Student: The target is the RNase H type-1 domain of the putative ribonuclease H protein At1g65750 from Arabidopsis thaliana: CVGWVKVNTDGASRGNPGLASAGGVLRDCTGAWCGGFSLNIGRCSAPQAELWGVYYGLYFAWEKKVPRVELEVDSEVIVGFLKTGISDSHPLSFLVRLCHGFLQKDWLVRIVHVYREANRLADGLANYAFS

The starting binder is an antibody Fv: VH: QVQLVQSGAEVKKPGASVKVSCKASGYTFTDDYMHWVRQAPGQGLEWMGRINVWLGFTKYAPRLQDRVTMTRDTSTSTVYMELSSLRSEDTAVYYCARDDPDDPYGLYYWGQGTTVTVSS VL: DVVMTQSPLSLPVTLGQPASISCKSSQSLVFYNGNTFLNWFQQRPGQSPRRLIYEASNRDSGVPDRFSGSGSGTDFTLKISRVEAEDVGVYYCMQDLQSPYTFGQGTRLEIK

The two are predicted to dock like this:
């Protein structure tokens, strides 16, 4: 989408829970690389790792002063939590609230589910963090 | 076909509040943002703020942030703008306008406008 | 706030002649990747605003090709190559890089 920066994110864990990582890539509307990250995030469950990936994707986009972000995630469940919220008693509620903190900043964010084939670079960056 | 249909004209006294509605149809209501823009008689356009329609998060123009409230009702595909402590200078046409994931940018679709008159 | 300044504020034009409207912003509207957060709107008498141009130079679907936008950084121009009677109205530039979104004062185009 012209005028938007795409942010693809993913999380990985070796076990559920287990050693976990997050990865992401930022690209402009022409597909040109605008940045990326690959982070070791300690031990957590697979859904927690994916949410940490979302958090850091939003964080890096905000630090780059991106005014319009299309966040692309390959988990329908995670997209659902981000778009509809989650009960305060749910184990993932803290991370969802952290991500929602970014949604309240002065920018526009779209959240889109993509299939794994469209998210492979972010997945690769997440897995790279294990090395 | 995307349509934004607003509530009818209002006449209010100073100090009162007004709540204008904007009903959306022809697309998935919860995908994007709704903006409000007003226009005083013979004057230019003033952006009032926006609401994220899927979670209800808002951003208001600083000039209005202590008097404006935007909400939405996803079950009726309707966004509301409420302006409190009305003054004569709040007399204006109020427009809702929106982004759409299928359009490249914001403020492409506009409602028909709602005239609010504040007079004693 | 980003201040948007239009000139002229009143623009009488003879039918069939070109028209040009200037818009200046108080800060750059161009992002790192070349994206430009400048839009042009037309408001015909008694109607809601209609977007004509997005990202400084792109015409929306259904906008006649006699309308063109140009400029970068802080200086932008809307041109109408041959003014027609239906072009009467007020034209606004708007920045949507940062909140609050801000409009120019408007340029009233009239047929003389």
């Amino acid at each position: 989408c012209v005028g938007w920066v795409k942010v693809n994110t993913d999380g990985a864990s070796r076990g559920n829970p287990g050693l976990a990582s997050a990865g992401g890539v930022l690209r402009d509307c022409t597909g040109a690389w605008c940045g990326g990250f690959s982070l070791n995030i300690g031990r957590c469950s697979a859904p927690q790792a994916e949410l940490w990936g979302v958090y850091y994707g939003l964080y890096f986009a905000w630090e780059k002063k991106v005014p319009r972000v299309e966040l692309e995630v390959d988990s329908e469940v995670i997209v659902g939590f981000l778009k509809t919220g989650i009960s305060d008693s749910h184990p993932l509620s803290f991370l969802v609230r952290l991500c929602h903190g970014f949604l309240q900043k002065d920018w526009l964010v779209r959240i889109v589910h993509v299939y794994r084939e469209a998210n492979r670079l972010a997945d690769g960056l997440a897995n790279y963090a294990f090395s | 076909q995307v349509q934004l249909v607003q509530s009818g004209a209002e006449v209010k006294k100073p100090g009162a509040s007004v709540k204008v509605s904007c009903k959306a149809s022809g697309y998935t209501f919860t995908d994007d943002y709704m903006h409000w823009v007003r226009q005083a008689p013979g004057q230019g356009l003033e952006w009032m703020g926006r609401i994220n329609v899927w979670l209800g998060f808002t951003k208001y123009a600083p000039r209005l942030q202590d008097r404006v409230t935007m909400t939405r009702d996803t079950s009726t595909s309707t966004v509301y703008m409420e302006l409190s402590s009305l003054r004569s200078e709040d007399t204006a046409v109020y427009y809702c306008a929106r982004d759409d994931p299928d359009d490249p940018y914001g403020l492409y679709y506009w409602g028909q406008g709602t005239t609010v008159t504040v007079s004693s | 706030d980003v201040v948007m300044t239009q000139s002229p504020l009143s623009l009488p034009v003879t039918l069939g002649q070109p028209a040009s409207i200037s818009c200046k912003s108080s800060q750059s509207l161009v992002f790192y990747n070349g994206n430009t957060f400048l839009n042009w709107f037309q408001q015909r008498p008694g109607q809601s605003p209609r977007r004509l141009i997005y990202e400084a130079s792109n015409r929306d679907s259904g906008v006649p090709d006699r309308f063109s936008g140009s400029g970068s950084g802080t200086d932008f121009t809307l041109k109408i190559s041959r003014v027609e009677a239906e072009d009467v109205g007020v034209y606004y530039c708007m920045q949507d890089l940062q909140s609050p979104y801000t409009f120019g004062q408007g340029t009233r185009l009239e047929i003389k």

Where do they meet?

Tutor: VH CDR-H1 and CDR-H2 cover the target's strand from Leu108 to Ile111 and nearby helical residues, including Lys83 and His100. CDR-H3 lies by the target's N-terminus, while VL meets its Pro67, Arg68 and Asp106. Numbering is sequential along each chain, and residues without a VH or VL label are the target's. All the structures and binding effects we discuss are computed, not measured.

Student: What does VH Y105T do in CDR-H3?

Tutor: Predicted affinity is about unchanged. Tyrosine rests against Val2, whereas the smaller threonine lies against Arg68. Arg68 also gains a salt bridge to VH Asp99 but loses contact with VL Phe37, so the changes may cancel. The starting design remains our template, the best so far.

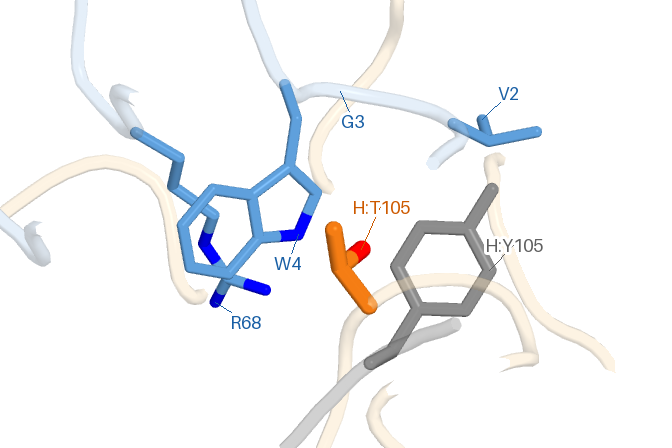
VH Y105T near Val2 and Arg68, with the old side chain gray, the new one orange and target residues blue. Only one of the repeated predictions is pictured each time, with dashes for its possible hydrogen bonds; the description keeps to bonds found in a majority of the models.

Student: And VH D103A with VL F37A?

Tutor: The pair is predicted to weaken binding. VH position 103 has no stable contact either way, but alanine in CDR-L1 loses the packing of VL Phe37 against Pro67 and Arg68. The missing ring is the likelier cause, though this mutant doesn't isolate it.

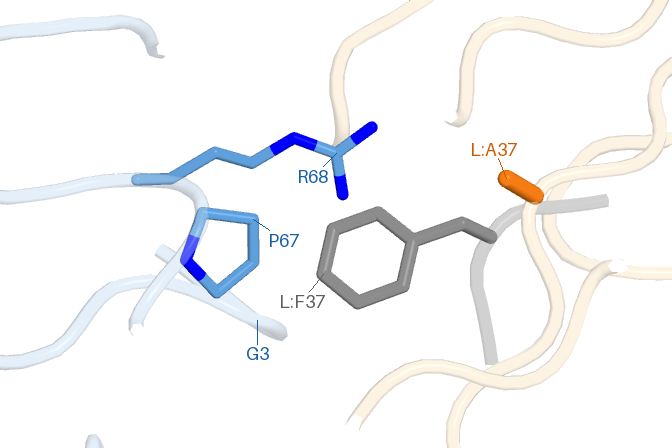
VL F37A beside target Pro67 and Arg68.

Student: What about VL F31T/Y32F, also in CDR-L1?

Tutor: Predicted affinity increases, and this becomes the template. VL Phe31 spans Lys65, Val66 and Pro67, while threonine keeps only Pro67. Next door, VL Tyr32 merely grazes Lys64, but phenylalanine settles against Cys34, Lys64 and Val66. A smaller neighbor and no hydroxyl may let the ring reach this largely nonpolar patch, so the edits share the credit.

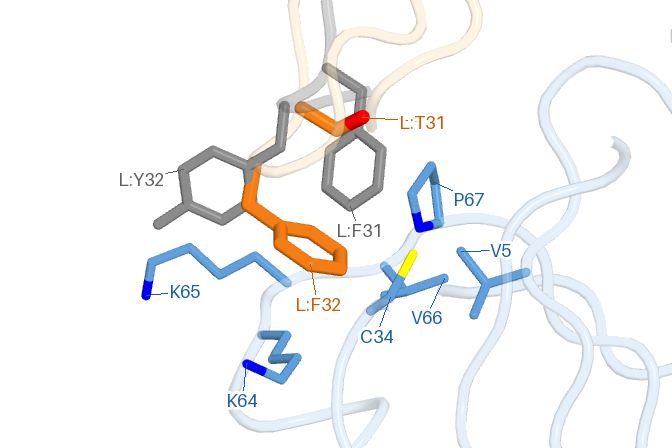
VL F31T/Y32F with target Cys34 and Lys64 through Pro67.

Student: How does VH T30D/P104A fare?

Tutor: There is no clear predicted change, so the template stays. VH position 30 stays off the target. In this template VH Pro104 has no lasting contact either, whereas alanine nestles against Gly3, Trp4 and Arg68, with backbone hydrogen bonds to Val2 and Arg68. Losses elsewhere, including a salt bridge from VH Asp99 to Arg68, may offset that.

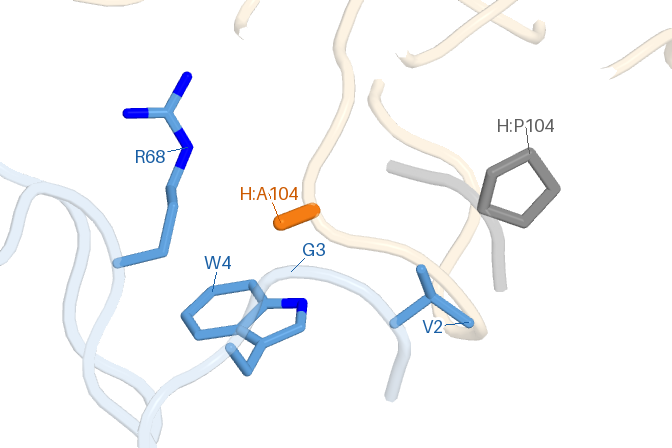
VH P104A near target Val2, Trp4 and Arg68, with the old binder overlaid on the new pose.

Student: And VH D31N/P104A?

Tutor: That gives a slight predicted gain, and both edits carry forward. VH Ala104 makes the contacts just described. In CDR-H1, VH Asp31 has a salt bridge to Lys83, while the neutral asparagine leans on Arg110 instead. This mutant alone can't separate their contributions.

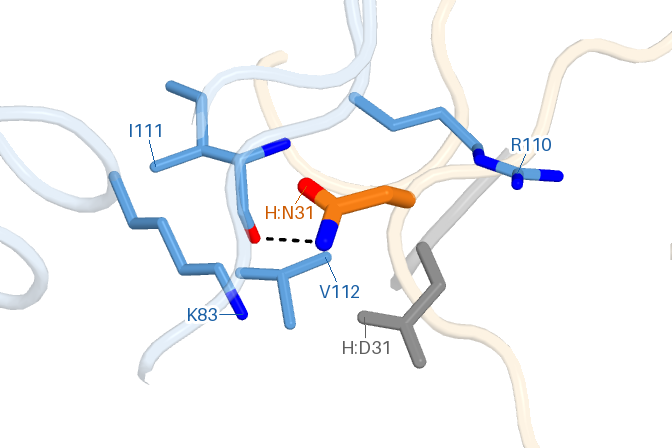
VH D31N with target Lys83 and Arg110.

Student: What happens with VH R50Y in CDR-H2?

Tutor: It is predicted to boost binding and joins the template. Both side chains hydrogen-bond to the Trp107 backbone and touch Leu108, so the contacts don't explain the gain. Possibly a neutral, less flexible ring suits the nonpolar leucine better.

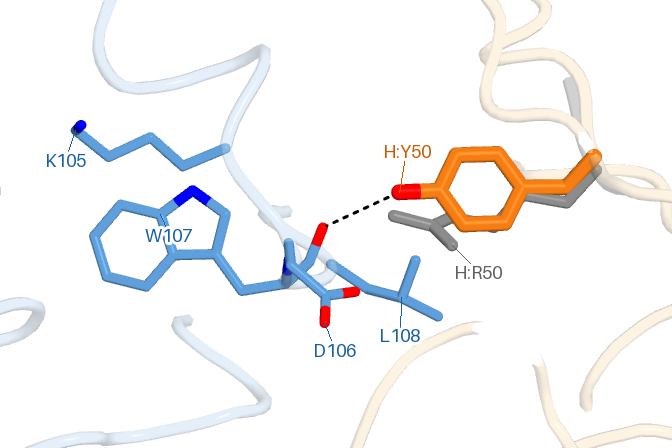
VH R50Y beside target Trp107 and Leu108.

Student: Suppose proline returns, with VH A104P?

Tutor: Predicted affinity decreases. The alanine's packing and its bonds to Val2 and Arg68 disappear, as do neighboring backbone bonds to Cys1 and Trp4. Proline lacks an amide hydrogen and restricts the backbone, which plausibly keeps CDR-H3 from pairing with the target's N-terminus.

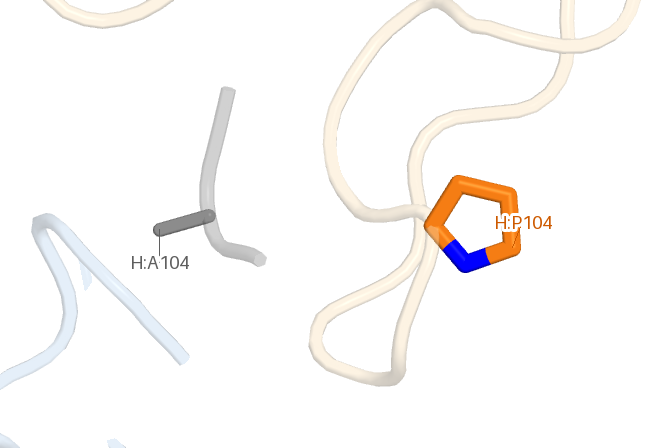
VH A104P, with the old binder superimposed on the new pose.

Student: What about VH K59Q/D99M?

Tutor: Predicted affinity holds level, and neither edit is kept. In CDR-H2, glutamine retains lysine's contact with Asp106 and adds a hydrogen bond to the Gln104 backbone. In CDR-H3, methionine lies against Trp4 and Leu108, where aspartate only brushes Leu108. However, VH Tyr50 loses its bond to Trp107, perhaps balancing the additions.

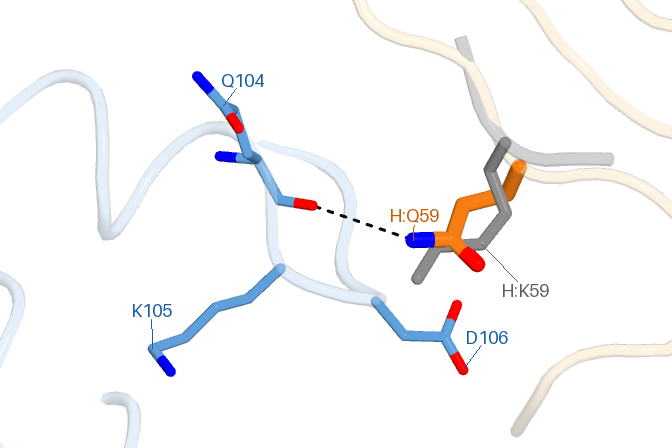
VH K59Q near target Gln104 and Asp106.

Student: And VH N31D with VL Q98K?

Tutor: Binding is predicted to stay much the same, so the template stands. Aspartate regains the Lys83 salt bridge but gives up asparagine's contact with Arg110 and hydrogen bond to the Ile111 backbone, apparently an even trade. VL position 98, in CDR-L3, only skims Asp106 with either residue.

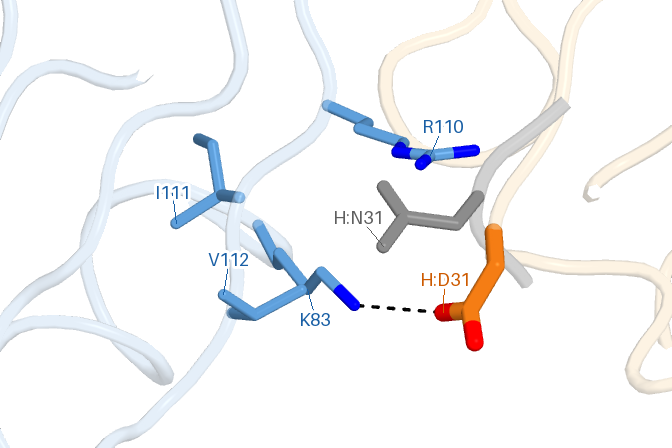
VH N31D with target Lys83, Arg110 and Ile111.

Student: What comes of VH Y33A/A104N?

Tutor: A large predicted loss. In CDR-H1, alanine still touches Leu108 but cannot make the hydrogen bond from VH Tyr33 to the Val109 backbone. VH Asn104 finds Cys1, Trp4 and Arg110, yet lacks the alanine's bonds to Val2 and Arg68. Either edit, or both, could be responsible.

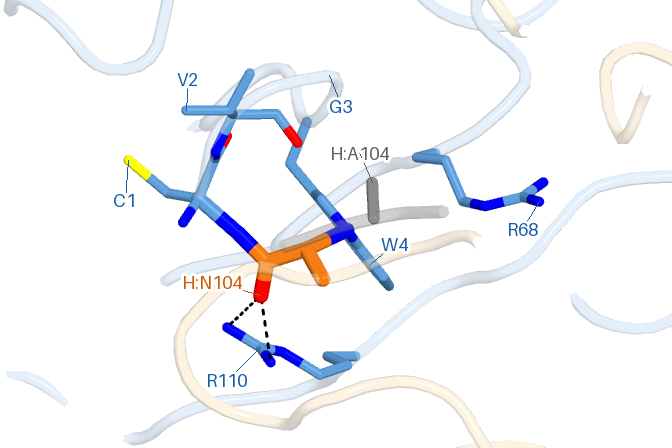
VH A104N among target Cys1 through Trp4, Arg68 and Arg110.

Student: How about VH L55N with VL Q98H?

Tutor: Together they are predicted to diminish binding. VH Leu55, in CDR-H2, sits against His100, while the polar asparagine hardly reaches Lys83 and Leu103. The VL histidine loses only a marginal contact with Asp106, so I suspect the leucine's packing matters more.

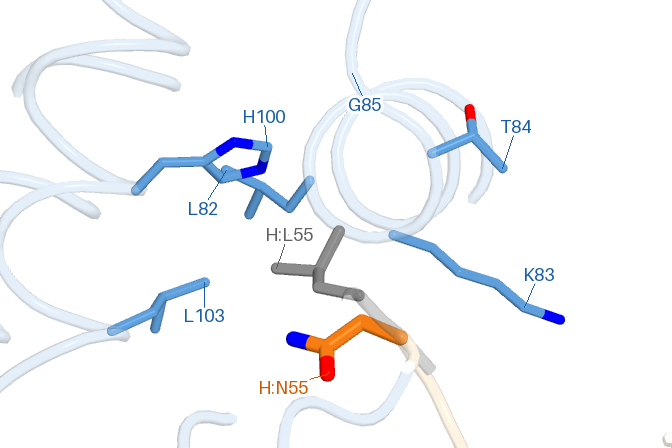
VH L55N near target Lys83, His100 and Leu103.

Student: And VH N31Y/W54Q?

Tutor: Predicted affinity decreases. VH Tyr31 touches Arg110 and Val112 but drops asparagine's bond to Ile111. VH Gln54 keeps tryptophan's partners, Lys83 and Ile111, and even bonds to the Ile111 backbone. A slim polar side chain may be a poor substitute for the broad indole, though neither edit is isolated.

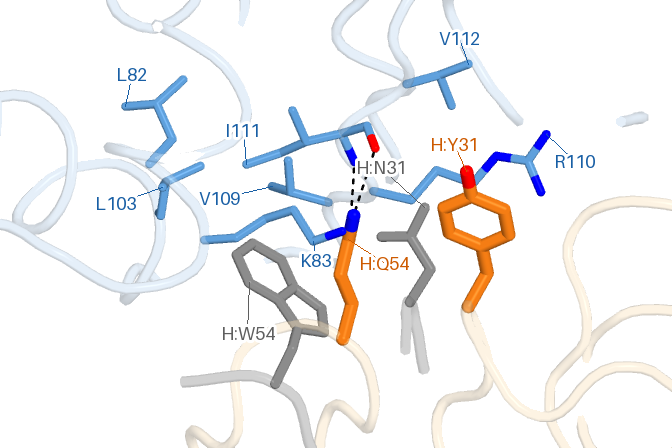
VH N31Y/W54Q with target Lys83 and Arg110 through Val112.

Student: What does VH A104I do?

Tutor: It brings a predicted loss. Isoleucine holds none of alanine's contacts with Val2, Gly3, Trp4 or Arg68, and its CDR-H3 neighbors take over some of those partners. Unlike proline it has an amide hydrogen, so its branched bulk is probably the difficulty.

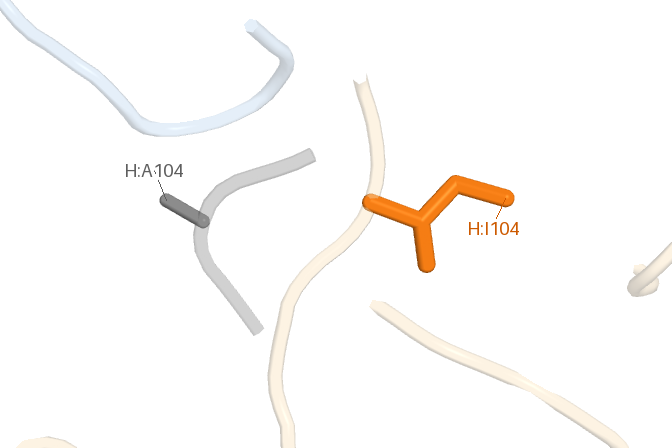
VH A104I, with the old binder overlaid on the new pose.

Student: What about VH N31Y/Y33L?

Tutor: This mutant is predicted to weaken binding greatly. Its placement on the target is too uncertain to describe new contacts. The original residues bond to the backbone at Ile111 and Val109, and leucine's side chain cannot hydrogen-bond. VH N31Y also appears in a milder loss, which casts suspicion on VH Y33L.

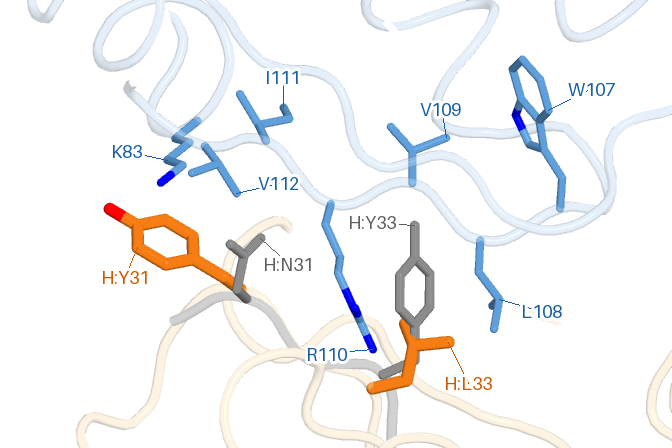
VH N31Y/Y33L along target Trp107 through Val112.

Student: And VH Y33L/A104E?

Tutor: Predicted affinity decreases sharply, again without a reliable model of the complex. Leucine lacks the hydroxyl that reaches Val109, and glutamate brings bulk and charge where alanine fits against Gly3 and Trp4. Both may hurt, but that is inference from the template.

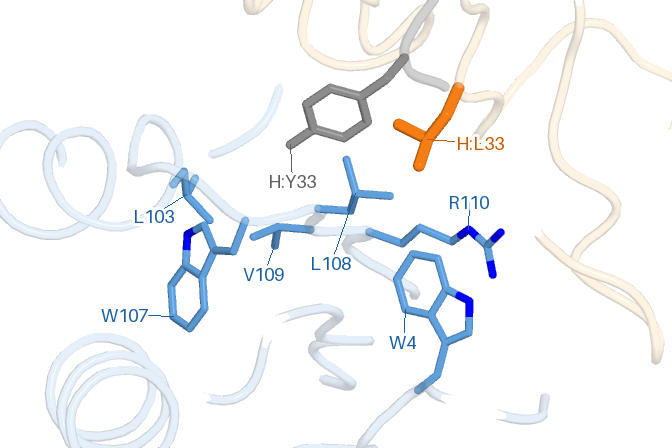
VH Y33L near target Leu108 and Val109.

Student: How does VH F57V with VL E55K fare?

Tutor: It is predicted to diminish binding. In CDR-H2, valine meets Leu103 and Gln104 as phenylalanine does, but offers less surface. The CDR-L2 charge reversal stays at the fringe near Val2, while CDR-H3 loses backbone bonds to Trp4 and Arg110. The contacts don't single out a cause.

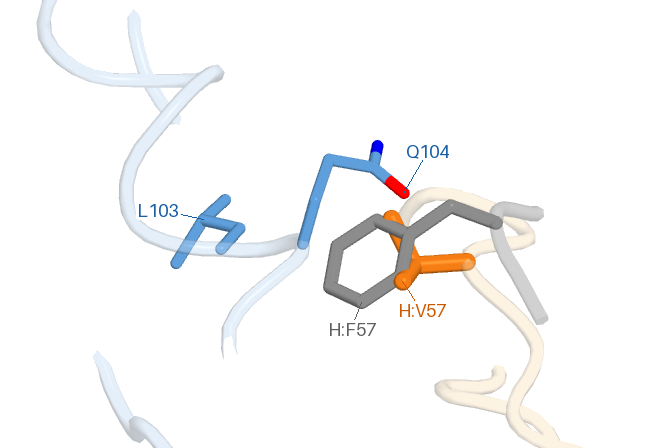
VH F57V beside target Leu103 and Gln104.

Student: Which design comes out best overall?

Tutor: The template carrying VH D31N/R50Y/P104A and VL F31T/Y32F, with a large predicted gain over the start and a confidently modelled interface. Its sequence is: VH: QVQLVQSGAEVKKPGASVKVSCKASGYTFTNDYMHWVRQAPGQGLEWMGYINVWLGFTKYAPRLQDRVTMTRDTSTSTVYMELSSLRSEDTAVYYCARDDPDDAYGLYYWGQGTTVTVSS VL: DVVMTQSPLSLPVTLGQPASISCKSSQSLVTFNGNTFLNWFQQRPGQSPRRLIYEASNRDSGVPDRFSGSGSGTDFTLKISRVEAEDVGVYYCMQDLQSPYTFGQGTRLEIK

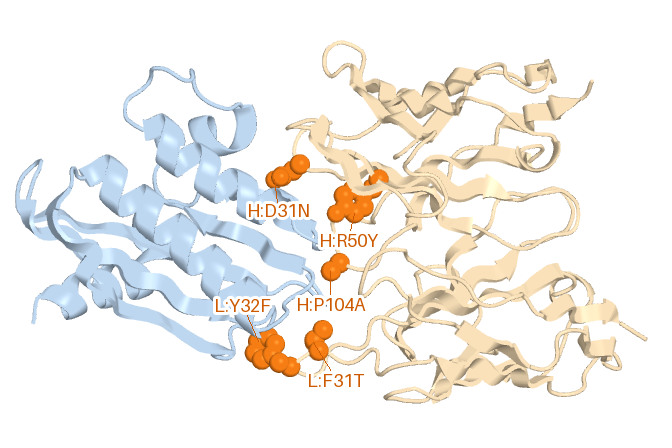
The final complex, with the target pale blue, the binder pale orange and side chains that differ from the start as orange spheres.

Student: So what does this target want from a binder?

Tutor: The predictions favor tyrosines at VH 33 and 50, lying against Leu108 and bonding to the backbone on either side of it. They favor a small alanine at VH 104, which seems to let CDR-H3 pair with the target's N-terminus. Large nonpolar residues at VH 54, 55 and 57 cover Lys83, Ile111, His100 and Leu103. In VL, they favor Thr31 with Phe32 along the target's Lys64 to Pro67 stretch, and VL Phe37 against Pro67 and Arg68. VL Asp96 and VL Ser99 supply polar bonds to Arg68 and Asp106, though no mutant tests them.

VH 31 appears to accept asparagine or aspartate, and VH 59, 99 and 105 tolerate the replacements tried. Avoid proline or bulk at VH 104, and be wary of shrinking the nonpolar CDR-H2 residues or VL Phe37. Above all, keep VH Tyr33: although it is never changed alone, every mutant lacking it shows a large predicted loss.